The target is an MBL fold metallo-hydrolase from Bacteroidales.

Target sequence: MNFELIMIGTGSAFPKHSYNSCYAIKSHGGLMLVDAGGGNGIFNAINDSGIKFSDIHHIFVTHTHTDHILGAVWLIRGIINMSKDGEYYGGLHVYGNSSVCNALRLICQLTFLTSDYAFFTKNVELVEISDESSLAINDTLIECFDVCSKNVVQTGFRMAFGCGEKLVCLGDESLTEDNLKKIKGCDILICGAFCRYEDKEIYKPYEKHHHTVRDVAILAEQAKVKNLVLVHSEDDNLENRQDLYRTEASKYYSGNVFIPVDGERLIF

Starting nanobody, numbered sequentially along its chain: QLQLVESGGGLVQAGGSMRLSCAASGSISGYIMGWHRQAPGKQRELVAAIYLAPTFYDDSVKGRFTISRDNTKNTVYLQMNSLKVEDTAVYYCARQEPHRPLFKYWGQGTQVTVSS

Co-folded model of the target and the binder:
């Protein structure tokens, strides 16, 4: 395998300790950020992950929920300041569906200084994508697809690497019967698993359109996913979470399962 | 303006093989190249795409078709094996900018007919 996942944040919308879920996918050609969390905490989260801001040229925003998009507003603002100071080169591309692009444009227009917004409109490319859009980012080929939730349409993707490995990202959505065919043939799946099935009465994940580790593990086994990376999880017991989630997953899934903490690097 | 010219189409029996070529009048290096097809009465659909080394294939052709390219000849290929009657269509070559989700340049197409 020839890429790395840098798990900048692994938490849900209301974490106690973790930063909101976002990560970098690093290949030979560079890195792509997937989401940016909910605020200016993105700066510390990126620094703590060992990522240079000058290396961030591609941000994929999966949907418009606050815990995914608002950190992108801060990143855009920060990169604009670096550009004006001569500390950033190479351009910035931000990818998302029409709702994401419209939200980013409006929020940046309302919140940036006039000169910063003028710079944004000239120098930051918002790339609107939709279901079945294909694009290339760095040395990878990406096919986008809609992952519909009750509240908002998210954009997931299939990413192909030069070695033939395939990664699928479902944003913060869990693997479900409705999206099972989107992951056919993938080597690495990144998806949400909010809590253990054992804890479902505490967290009530189904009322929030989230699913448990057990739910995801059963379908990942059926789909023969080799590597399962779980994000967007409760963080009430970080010390034991990895062991507890792995114990539940291993009852149903024989592949490799990862329950990372913030800043963890996964090499594939 | 960039021109894309497909060749290699024709009539083939089911189970047979065929290789399509797409000659570009300009560089294809650093671009996404794709093959699309349109069967009678149906919408045009993506069959295969390639960027650098990575590839994607439609599920209906995976394992049977192989996309490749030669950047020094500005040529893209589609090797089609184990052909089925359902593969009968006009096949189009297309080029897409990196970072942009739409194929901008299209060839005029080449007919592939698979007989039973």
């Amino acid at each position: 395998m020839n890429f790395e996942l840098i798990m900048i944040g692994t938490g849900s919308a209301f974490p106690k300790h973790s930063y909101n879920s976002c990560y970098a996918i690093k290949s030979h050609g560079g890195l792509m950020l997937v989401d940016a969390g909910g605020g200016n905490g993105i700066f510390n989260a990126i620094n703590d992950s060992g990522i240079k801001f000058s290396d961030i040229h591609h941000i994929f925003v999966t949907h418009t929920h606050t815990d995914h998009i608002l950190g992108a507003v801060w990143l855009i603002r920060g990169i604009i300041n670096m550009s004006k100071d001569g500390e950033y080169y190479g351009g910035l591309h931000v990818y998302g569906n029409s709702s994401v692009c419209n939200a980013l444009r409006l929020i940046c227009q309302l919140t940036f200084l006039t000169s910063d917004y003028a710079f944004f409109t000239k120098n930051v490319e918002l790339v609107e994508i939709s279901d079945e859009s294909s694009l290339a980012i760095n040395d990878t080929l990406i096919e986008c697809f809609d992952v519909c939730s009750k509240n908002v349409v998210q954009t997931g993707f299939r990413m192909a690497f030069g070695c033939g490995e395939k990664l699928v990202c479902l944003g913060d959505e869990s693997l479900t019967e409705d999206n099972l065919k989107k992951i056919k043939g993938c080597d690495i799946l990144i998806c949400g698993a909010f809590c253990r099935y054992e804890d479902k009465e505490i967290y009530k994940p189904y009322e929030k359109h989230h699913h448990t580790v057990r739910d995801v593990a059963i379908l990942a086994e059926q789909a023969k996913v080799k590597n399962l990376v779980l994000v967007h999880s409760e963080d009430d017991n970080l010390e034991n979470r990895q062991d507890l989630y792995r114990t539940e997953a291993s009852k149903y899934y024989s592949g490799n399962v990862f329950i990372p903490v913030d800043g963890e690097r996964l090499i594939f | 303006q960039l021109q894309l010219v497909e060749s290699g189409g024709g009539l083939v029996q089911a189970g047979g093989s065929m290789r399509l070529s797409c000659a570009a009048s300009g560089s294809i290096s650093g671009y996404i190249m794709g093959w699309h097809r349109q069967a009678p009465g149906k919408q045009r659909e993506l069959v295969a795409a390639i960027y650098l080394a990575p590839t994607f294939y439609d599920d209906s052709v995976k394992g049977r078709f192989t996309i490749s390219r030669d950047n020094t000849k500005n040529t893209v290929y589609l090797q089609m094996n184990s052909l089925k009657v359902e593969d009968t269509a006009v096949y189009y070559c297309a080029r897409q900018e990196p970072h942009r989700p739409l194929f901008k340049y299209w060839g005029q197409g080449t007919q592939v007919t698979v007989s039973s």

The structures here are modeled rather than measured, so every effect on binding drawn from them is a prediction.

What happens when F56K puts a lysine in the binder's CDR2?

The variant ranks far lower than the starting design, which remains the incumbent. Binder F56 lies across target strand residues L141, I142, E143, R158, M159 and A160, whereas the lysine variant cannot be placed reliably on the target. Although E143 could offer a charge partner, much of this patch is nonpolar, and burying a positive charge beside R158 is probably costly.

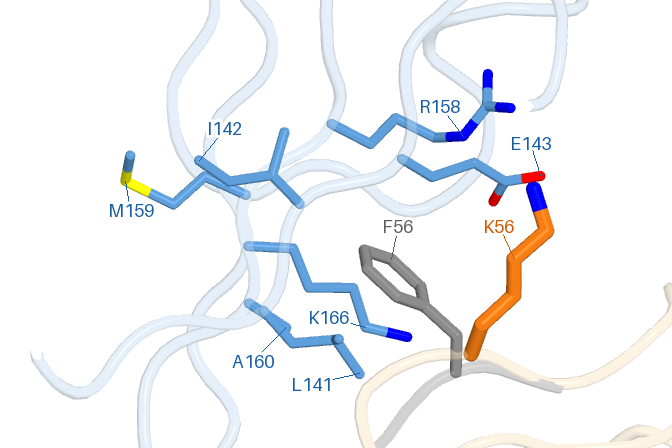
Binder mutation F56K is overlaid on the earlier design's pose, with the old side chain in gray, the new one in orange, and target residues including L141, E143, R158 and A160 in blue. Throughout, dashed lines are the polar contacts of just the one model drawn; some don't hold up in repeat predictions, and the text doesn't count them.

How does F56K fare when paired with a second CDR2 mutation, L52Y?

The pair ranks far worse than the incumbent. Binder L52 originally touches target loop residue D139 while F56 covers the strands, and with both replaced no dependable binding pose emerges. Lysine at 56 is enough to cause a large drop alone, so this variant says little about tyrosine at 52, except that it does not make up the loss.

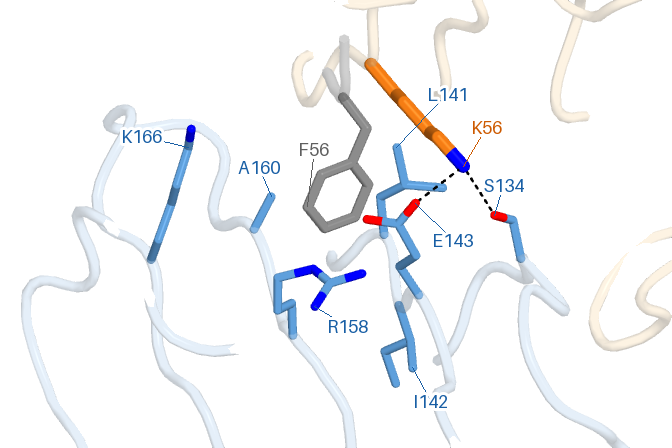
Binder mutation F56K is shown with target residues including L141, I142, E143, R158 and A160.

What comes of replacing two binder prolines, with P54N in CDR2 and P101T in CDR3?

This combination is computed to be strongly unfavorable and is not kept. In the incumbent, P54 rests against target A160, F161 and G162, and P101 meets target V127. The variant's placement is too uncertain to assign new contacts. Both mutations add polarity and release a backbone constraint, either of which could matter, but the damage cannot be traced to one position.

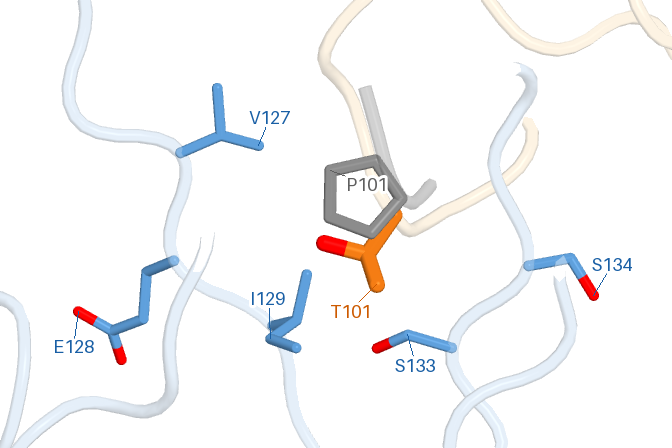
Binder mutation P101T is overlaid on the earlier pose, with target V127, E128, I129, S133 and S134.

How does Y51R, an exchange of tyrosine for arginine in CDR2, compare with the incumbent?

It ranks far lower. Binder Y51 does two jobs, fitting against target A136, D139 and L141 and forming a hydrogen bond to the backbone of N138. With arginine there is no convincing model of the complex. A possible attraction to D139 apparently cannot substitute for the shape and hydrogen-bonding geometry of tyrosine.

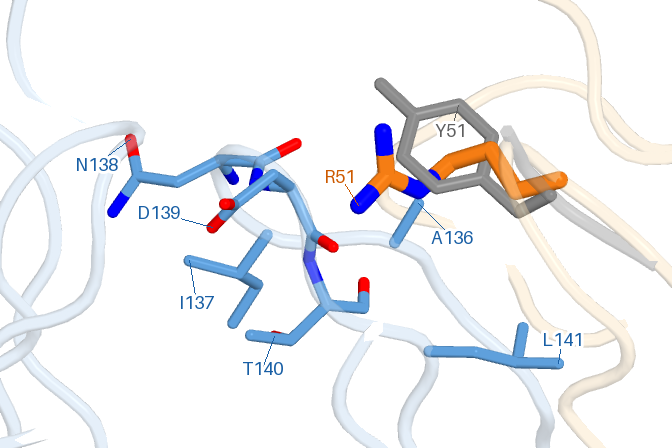
Binder mutation Y51R is superimposed on the earlier pose, with target residues A136 through L141.

And what about the opposite charge at that position, Y51D?

Aspartate also ranks far worse than the incumbent, leaving the binder's position unresolved. It is much shorter than tyrosine, so it is unlikely to cover target A136 and L141 or reach the N138 backbone. It may also be repelled by target D139, although the arginine result suggests that the sign of the charge is not the main issue.

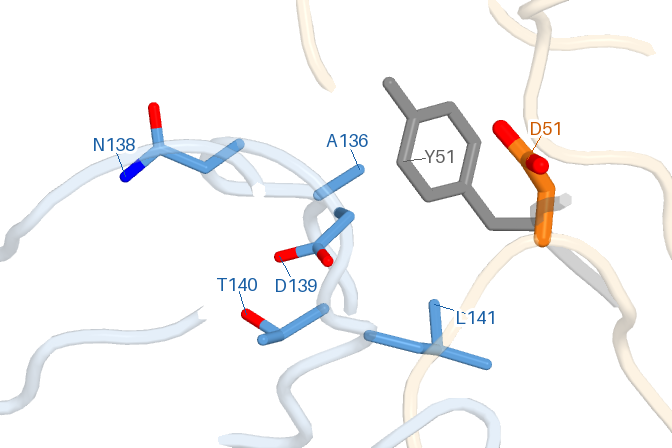
Binder mutation Y51D is laid over the earlier pose, with target residues including A136, N138, D139 and L141.

What does an uncharged replacement, Y51L, do?

It too is computed to be highly unfavorable, so the starting design stays in place. No trustworthy pose shows where the leucine would sit. It could in principle suit nonpolar target A136 and L141, but its side chain cannot hydrogen-bond to N138. Together, these substitutions suggest that the site needs tyrosine's ring, its hydroxyl or both.

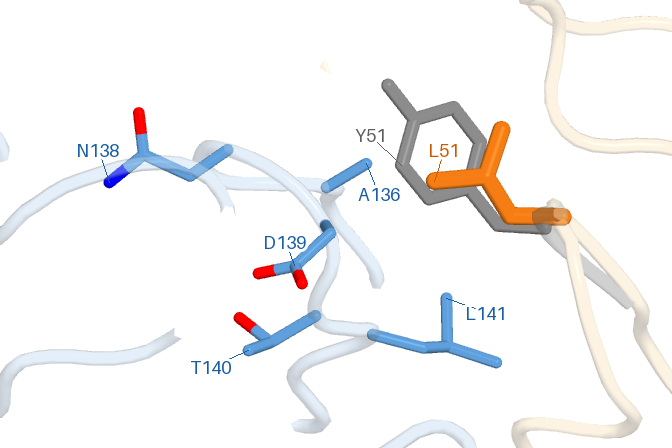
Binder mutation Y51L appears on the earlier pose, with target A136, N138, D139, T140 and L141.

How does the binder respond to F56M, which puts methionine in CDR2?

This variant ranks higher and becomes the incumbent. M56 touches the same target residues as phenylalanine: L141, I142, E143, R158, M159 and A160. Methionine is flexible like lysine but carries no charge, so it may settle onto these strands more comfortably than a rigid ring.

CDR3 also adjusts, as a backbone-to-backbone hydrogen bond with target A136 passes from binder H99 to binder P98. The contacts alone do not show where the gain comes from.

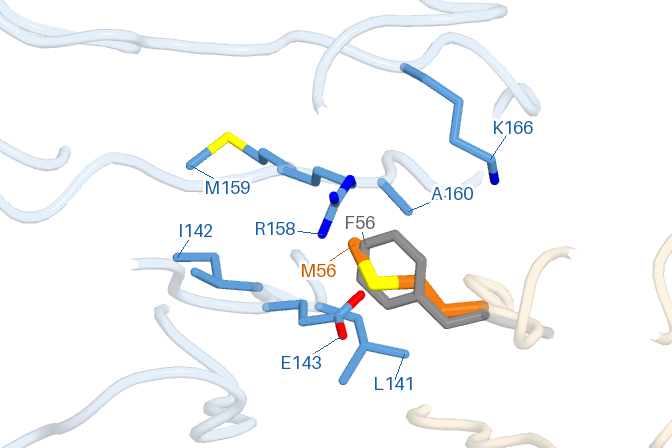
Binder mutation F56M is shown among target residues including L141, E143, R158, M159 and A160.

With M56 in place, what is the effect of P54A in CDR2?

The mutation is computed to be favorable and is carried forward. In the incumbent, binder P54 contacts target T140, L141, A160, F161 and G162, while alanine keeps only A160 and F161. Added contact therefore does not explain the result. A small methyl group, or a backbone freed from the proline ring, may fit more easily where the target strand runs into a loop.

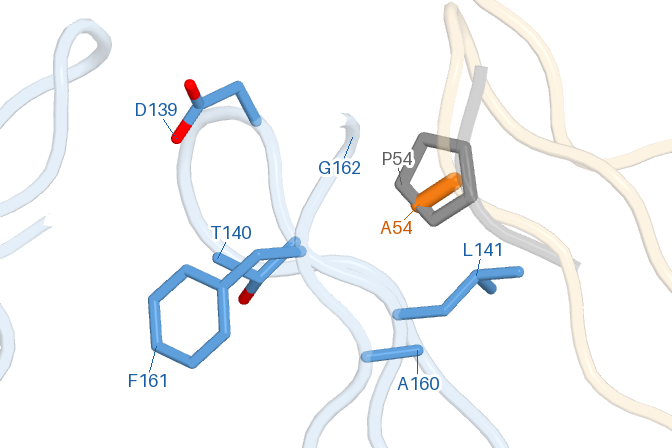
Binder mutation P54A is shown with target residues including T140, L141, A160, F161 and G162.

What happens when H99R and L102R bring two arginines into CDR3?

The double variant ranks better, and both mutations join M56 and A54 in the incumbent. Binder R99 lies against target H93, just as H99 does before the change. Position 102 has no persistent contact with the target as either leucine or arginine. These contacts leave the gain unexplained. Altered charge or loop conformation could contribute, and neither mutation can be credited separately.

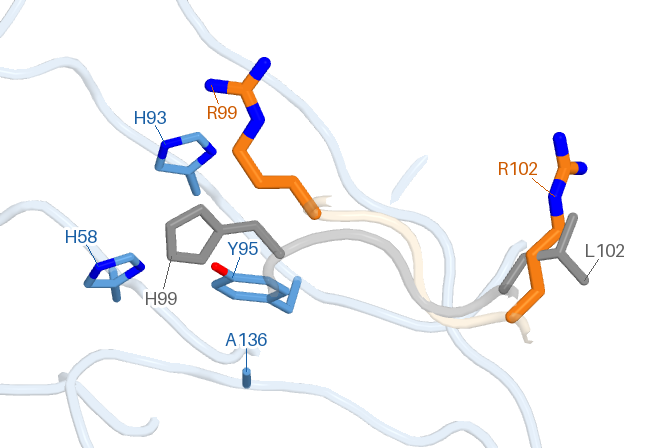
Binder mutations H99R and L102R are shown with target H58, H93, Y95 and A136.

How does a long, charged side chain from A54K fare in CDR2?

It ranks far below the incumbent. Binder A54 sits against target A160 and F161, and substituting lysine leaves the complex without a well-defined arrangement. Given that alanine also outranks proline, a plausible reading is that this spot has little room, particularly for a charged group that needs to stay hydrated.

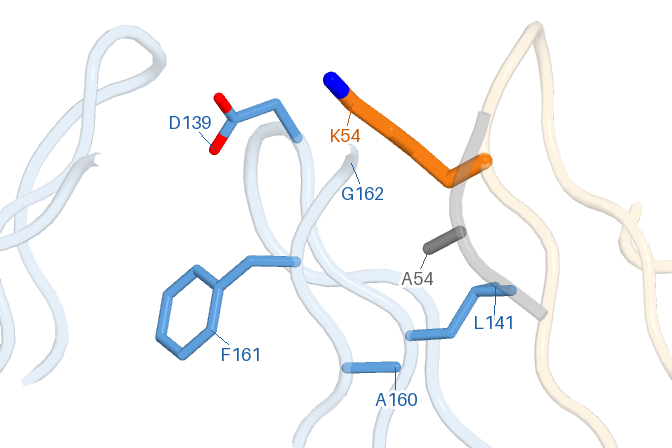
Binder mutation A54K is shown with target D139, L141, A160, F161 and G162.

What about M56I, which trades one nonpolar CDR2 side chain for another?

Isoleucine ranks lower, so methionine stays. Binder I56 retains target L141, E143 and A160 and picks up I142, but it loses the contacts that the incumbent's M56 makes with R158 and M159. Isoleucine is shorter and branches next to the backbone. Since both phenylalanine and methionine extend to R158 and M159, reach seems to matter here along with nonpolar character.

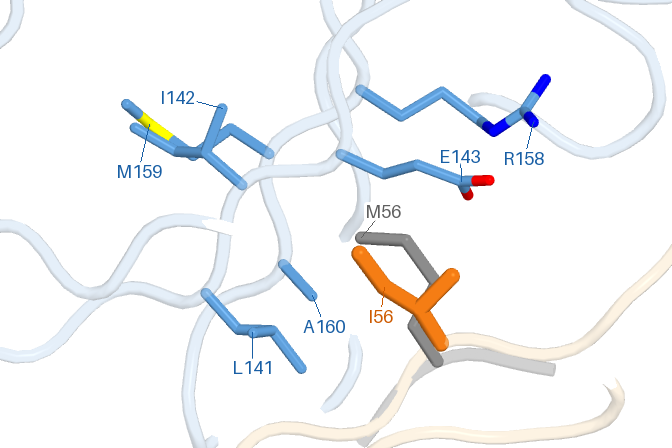
Binder mutation M56I is shown with target L141, I142, E143, R158, M159 and A160.

What if A54P restores the original proline, now that CDR3 has changed?

The reversal is computed to be strongly unfavorable, and alanine is retained. Proline keeps target A160 and F161 and adds G162, but binder Y51 loses its hydrogen bond to the target's N138 backbone. The ring may shift CDR2 enough to disturb that tyrosine. The starting design has both P54 and this bond, however, so any such conflict appears to depend on the rest of the sequence.

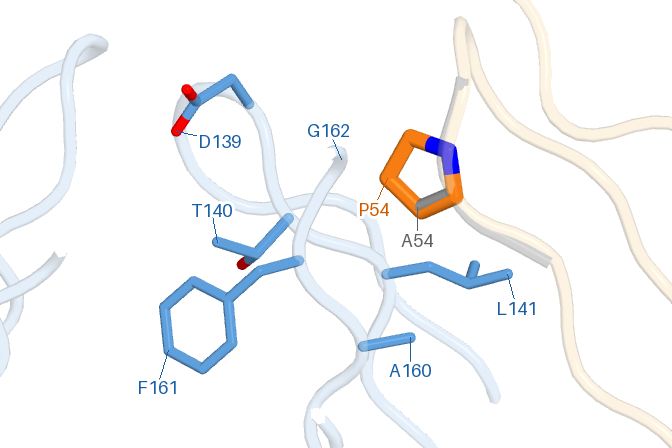
Binder mutation A54P is shown with target residues including L141, A160, F161 and G162.

How do Y51M and A54H behave together in CDR2?

They rank far worse than the incumbent, and the modeling does not settle on a credible complex. Methionine lacks the ring that Y51 sets against target A136, D139 and L141, as well as its hydroxyl. Histidine adds bulk where A54 meets target A160 and F161. Earlier variants show that both positions are sensitive, so either mutation could be responsible.

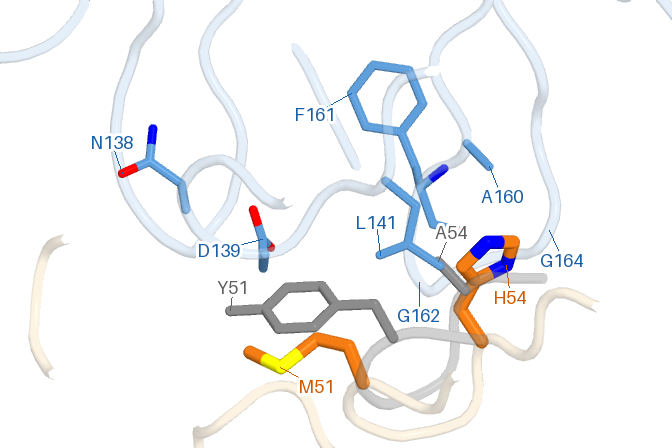
Binder mutations A54H and Y51M are shown with target residues including N138, D139, L141, A160 and F161.

What follows from combining I32T in CDR1 with Y51D in CDR2?

The variant ranks far lower, and the incumbent is unchanged. Binder I32 normally nestles against target L135, A136 and L141, sharing A136 and L141 with Y51. The new residues cannot be located with any certainty. Threonine is smaller and more polar, which might suit this nonpolar surface poorly, but Y51D is already very unfavorable alone in the starting design, so the effect of I32T remains unknown.

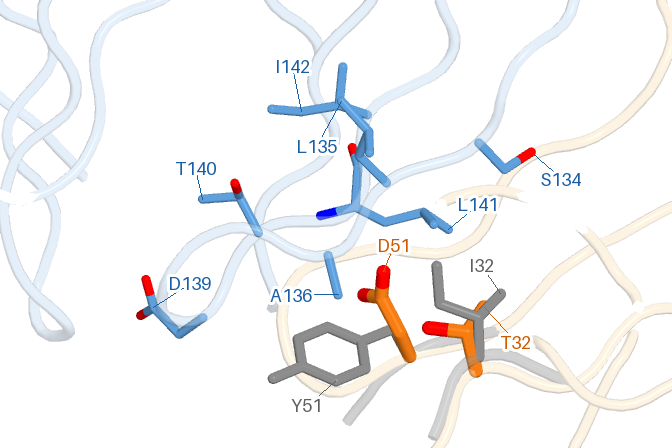
Binder mutations Y51D and I32T are overlaid on the earlier pose, with target residues including L135, A136, D139 and L141.

What does L52F do by adding an aromatic ring to CDR2?

It ranks worse, so leucine is kept. Binder L52 touches target D139, whereas F52 makes no lasting contact with the target, perhaps because the larger ring fits poorly beside that loop. Elsewhere, binder R99 gains a salt bridge with target E125, but this new charge pair is not enough to put the variant ahead.

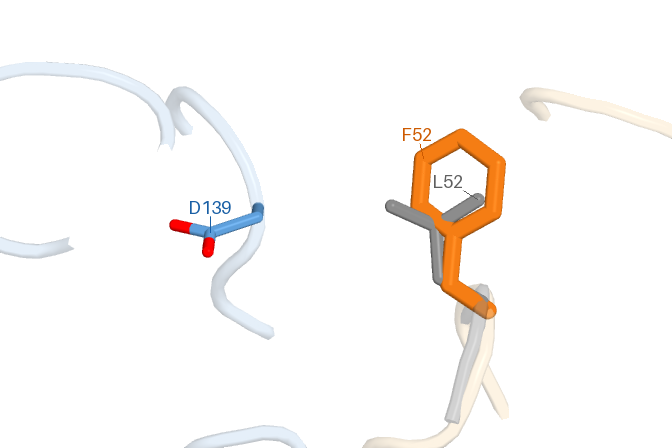
Binder mutation L52F is shown with target D139.

Which design ranks highest overall?

The nanobody carrying P54A, F56M, H99R and L102R does. It ranks far better than the starting design, and its interface is predicted with confidence.

Final sequence: QLQLVESGGGLVQAGGSMRLSCAASGSISGYIMGWHRQAPGKQRELVAAIYLAATMYDDSVKGRFTISRDNTKNTVYLQMNSLKVEDTAVYYCARQEPRRPRFKYWGQGTQVTVSS

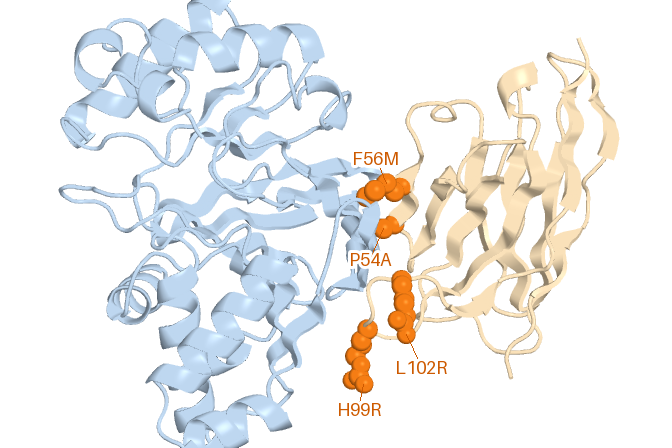
The whole final complex is shown with the target in pale blue, the binder in pale orange, and the side chains that differ from the start as orange spheres.

What does this target want from a binder?

The predictions favor an interface centered on CDR2, fitted to the target strands around L141 and A160 and their adjoining loops. At binder position 51 they favor tyrosine, which combines packing with a hydrogen bond to the target's N138 backbone. Position 54 does best with a small alanine against target A160 and F161. Position 56 suits an uncharged side chain long enough to span target L141 through to R158 and M159, with methionine ahead of phenylalanine and isoleucine.

Around this core, the best model keeps binder L52 on target D139, binder A53 on target G162, and binder I32 on target L135, A136 and L141. In CDR3, Q96 hydrogen-bonds to the target's S134 backbone and R99 rests on target H93. The arginines at 99 and 102 are supported only as a pair, and the preferences at 32, 53 and 96 are not tested individually.

The predictions argue against arginine, aspartate or leucine at 51, phenylalanine at 52, lysine or proline at 54, and lysine or isoleucine at 56. Within CDR2, they favor a close fit by uncharged side chains over adding charges near possible partners on the target.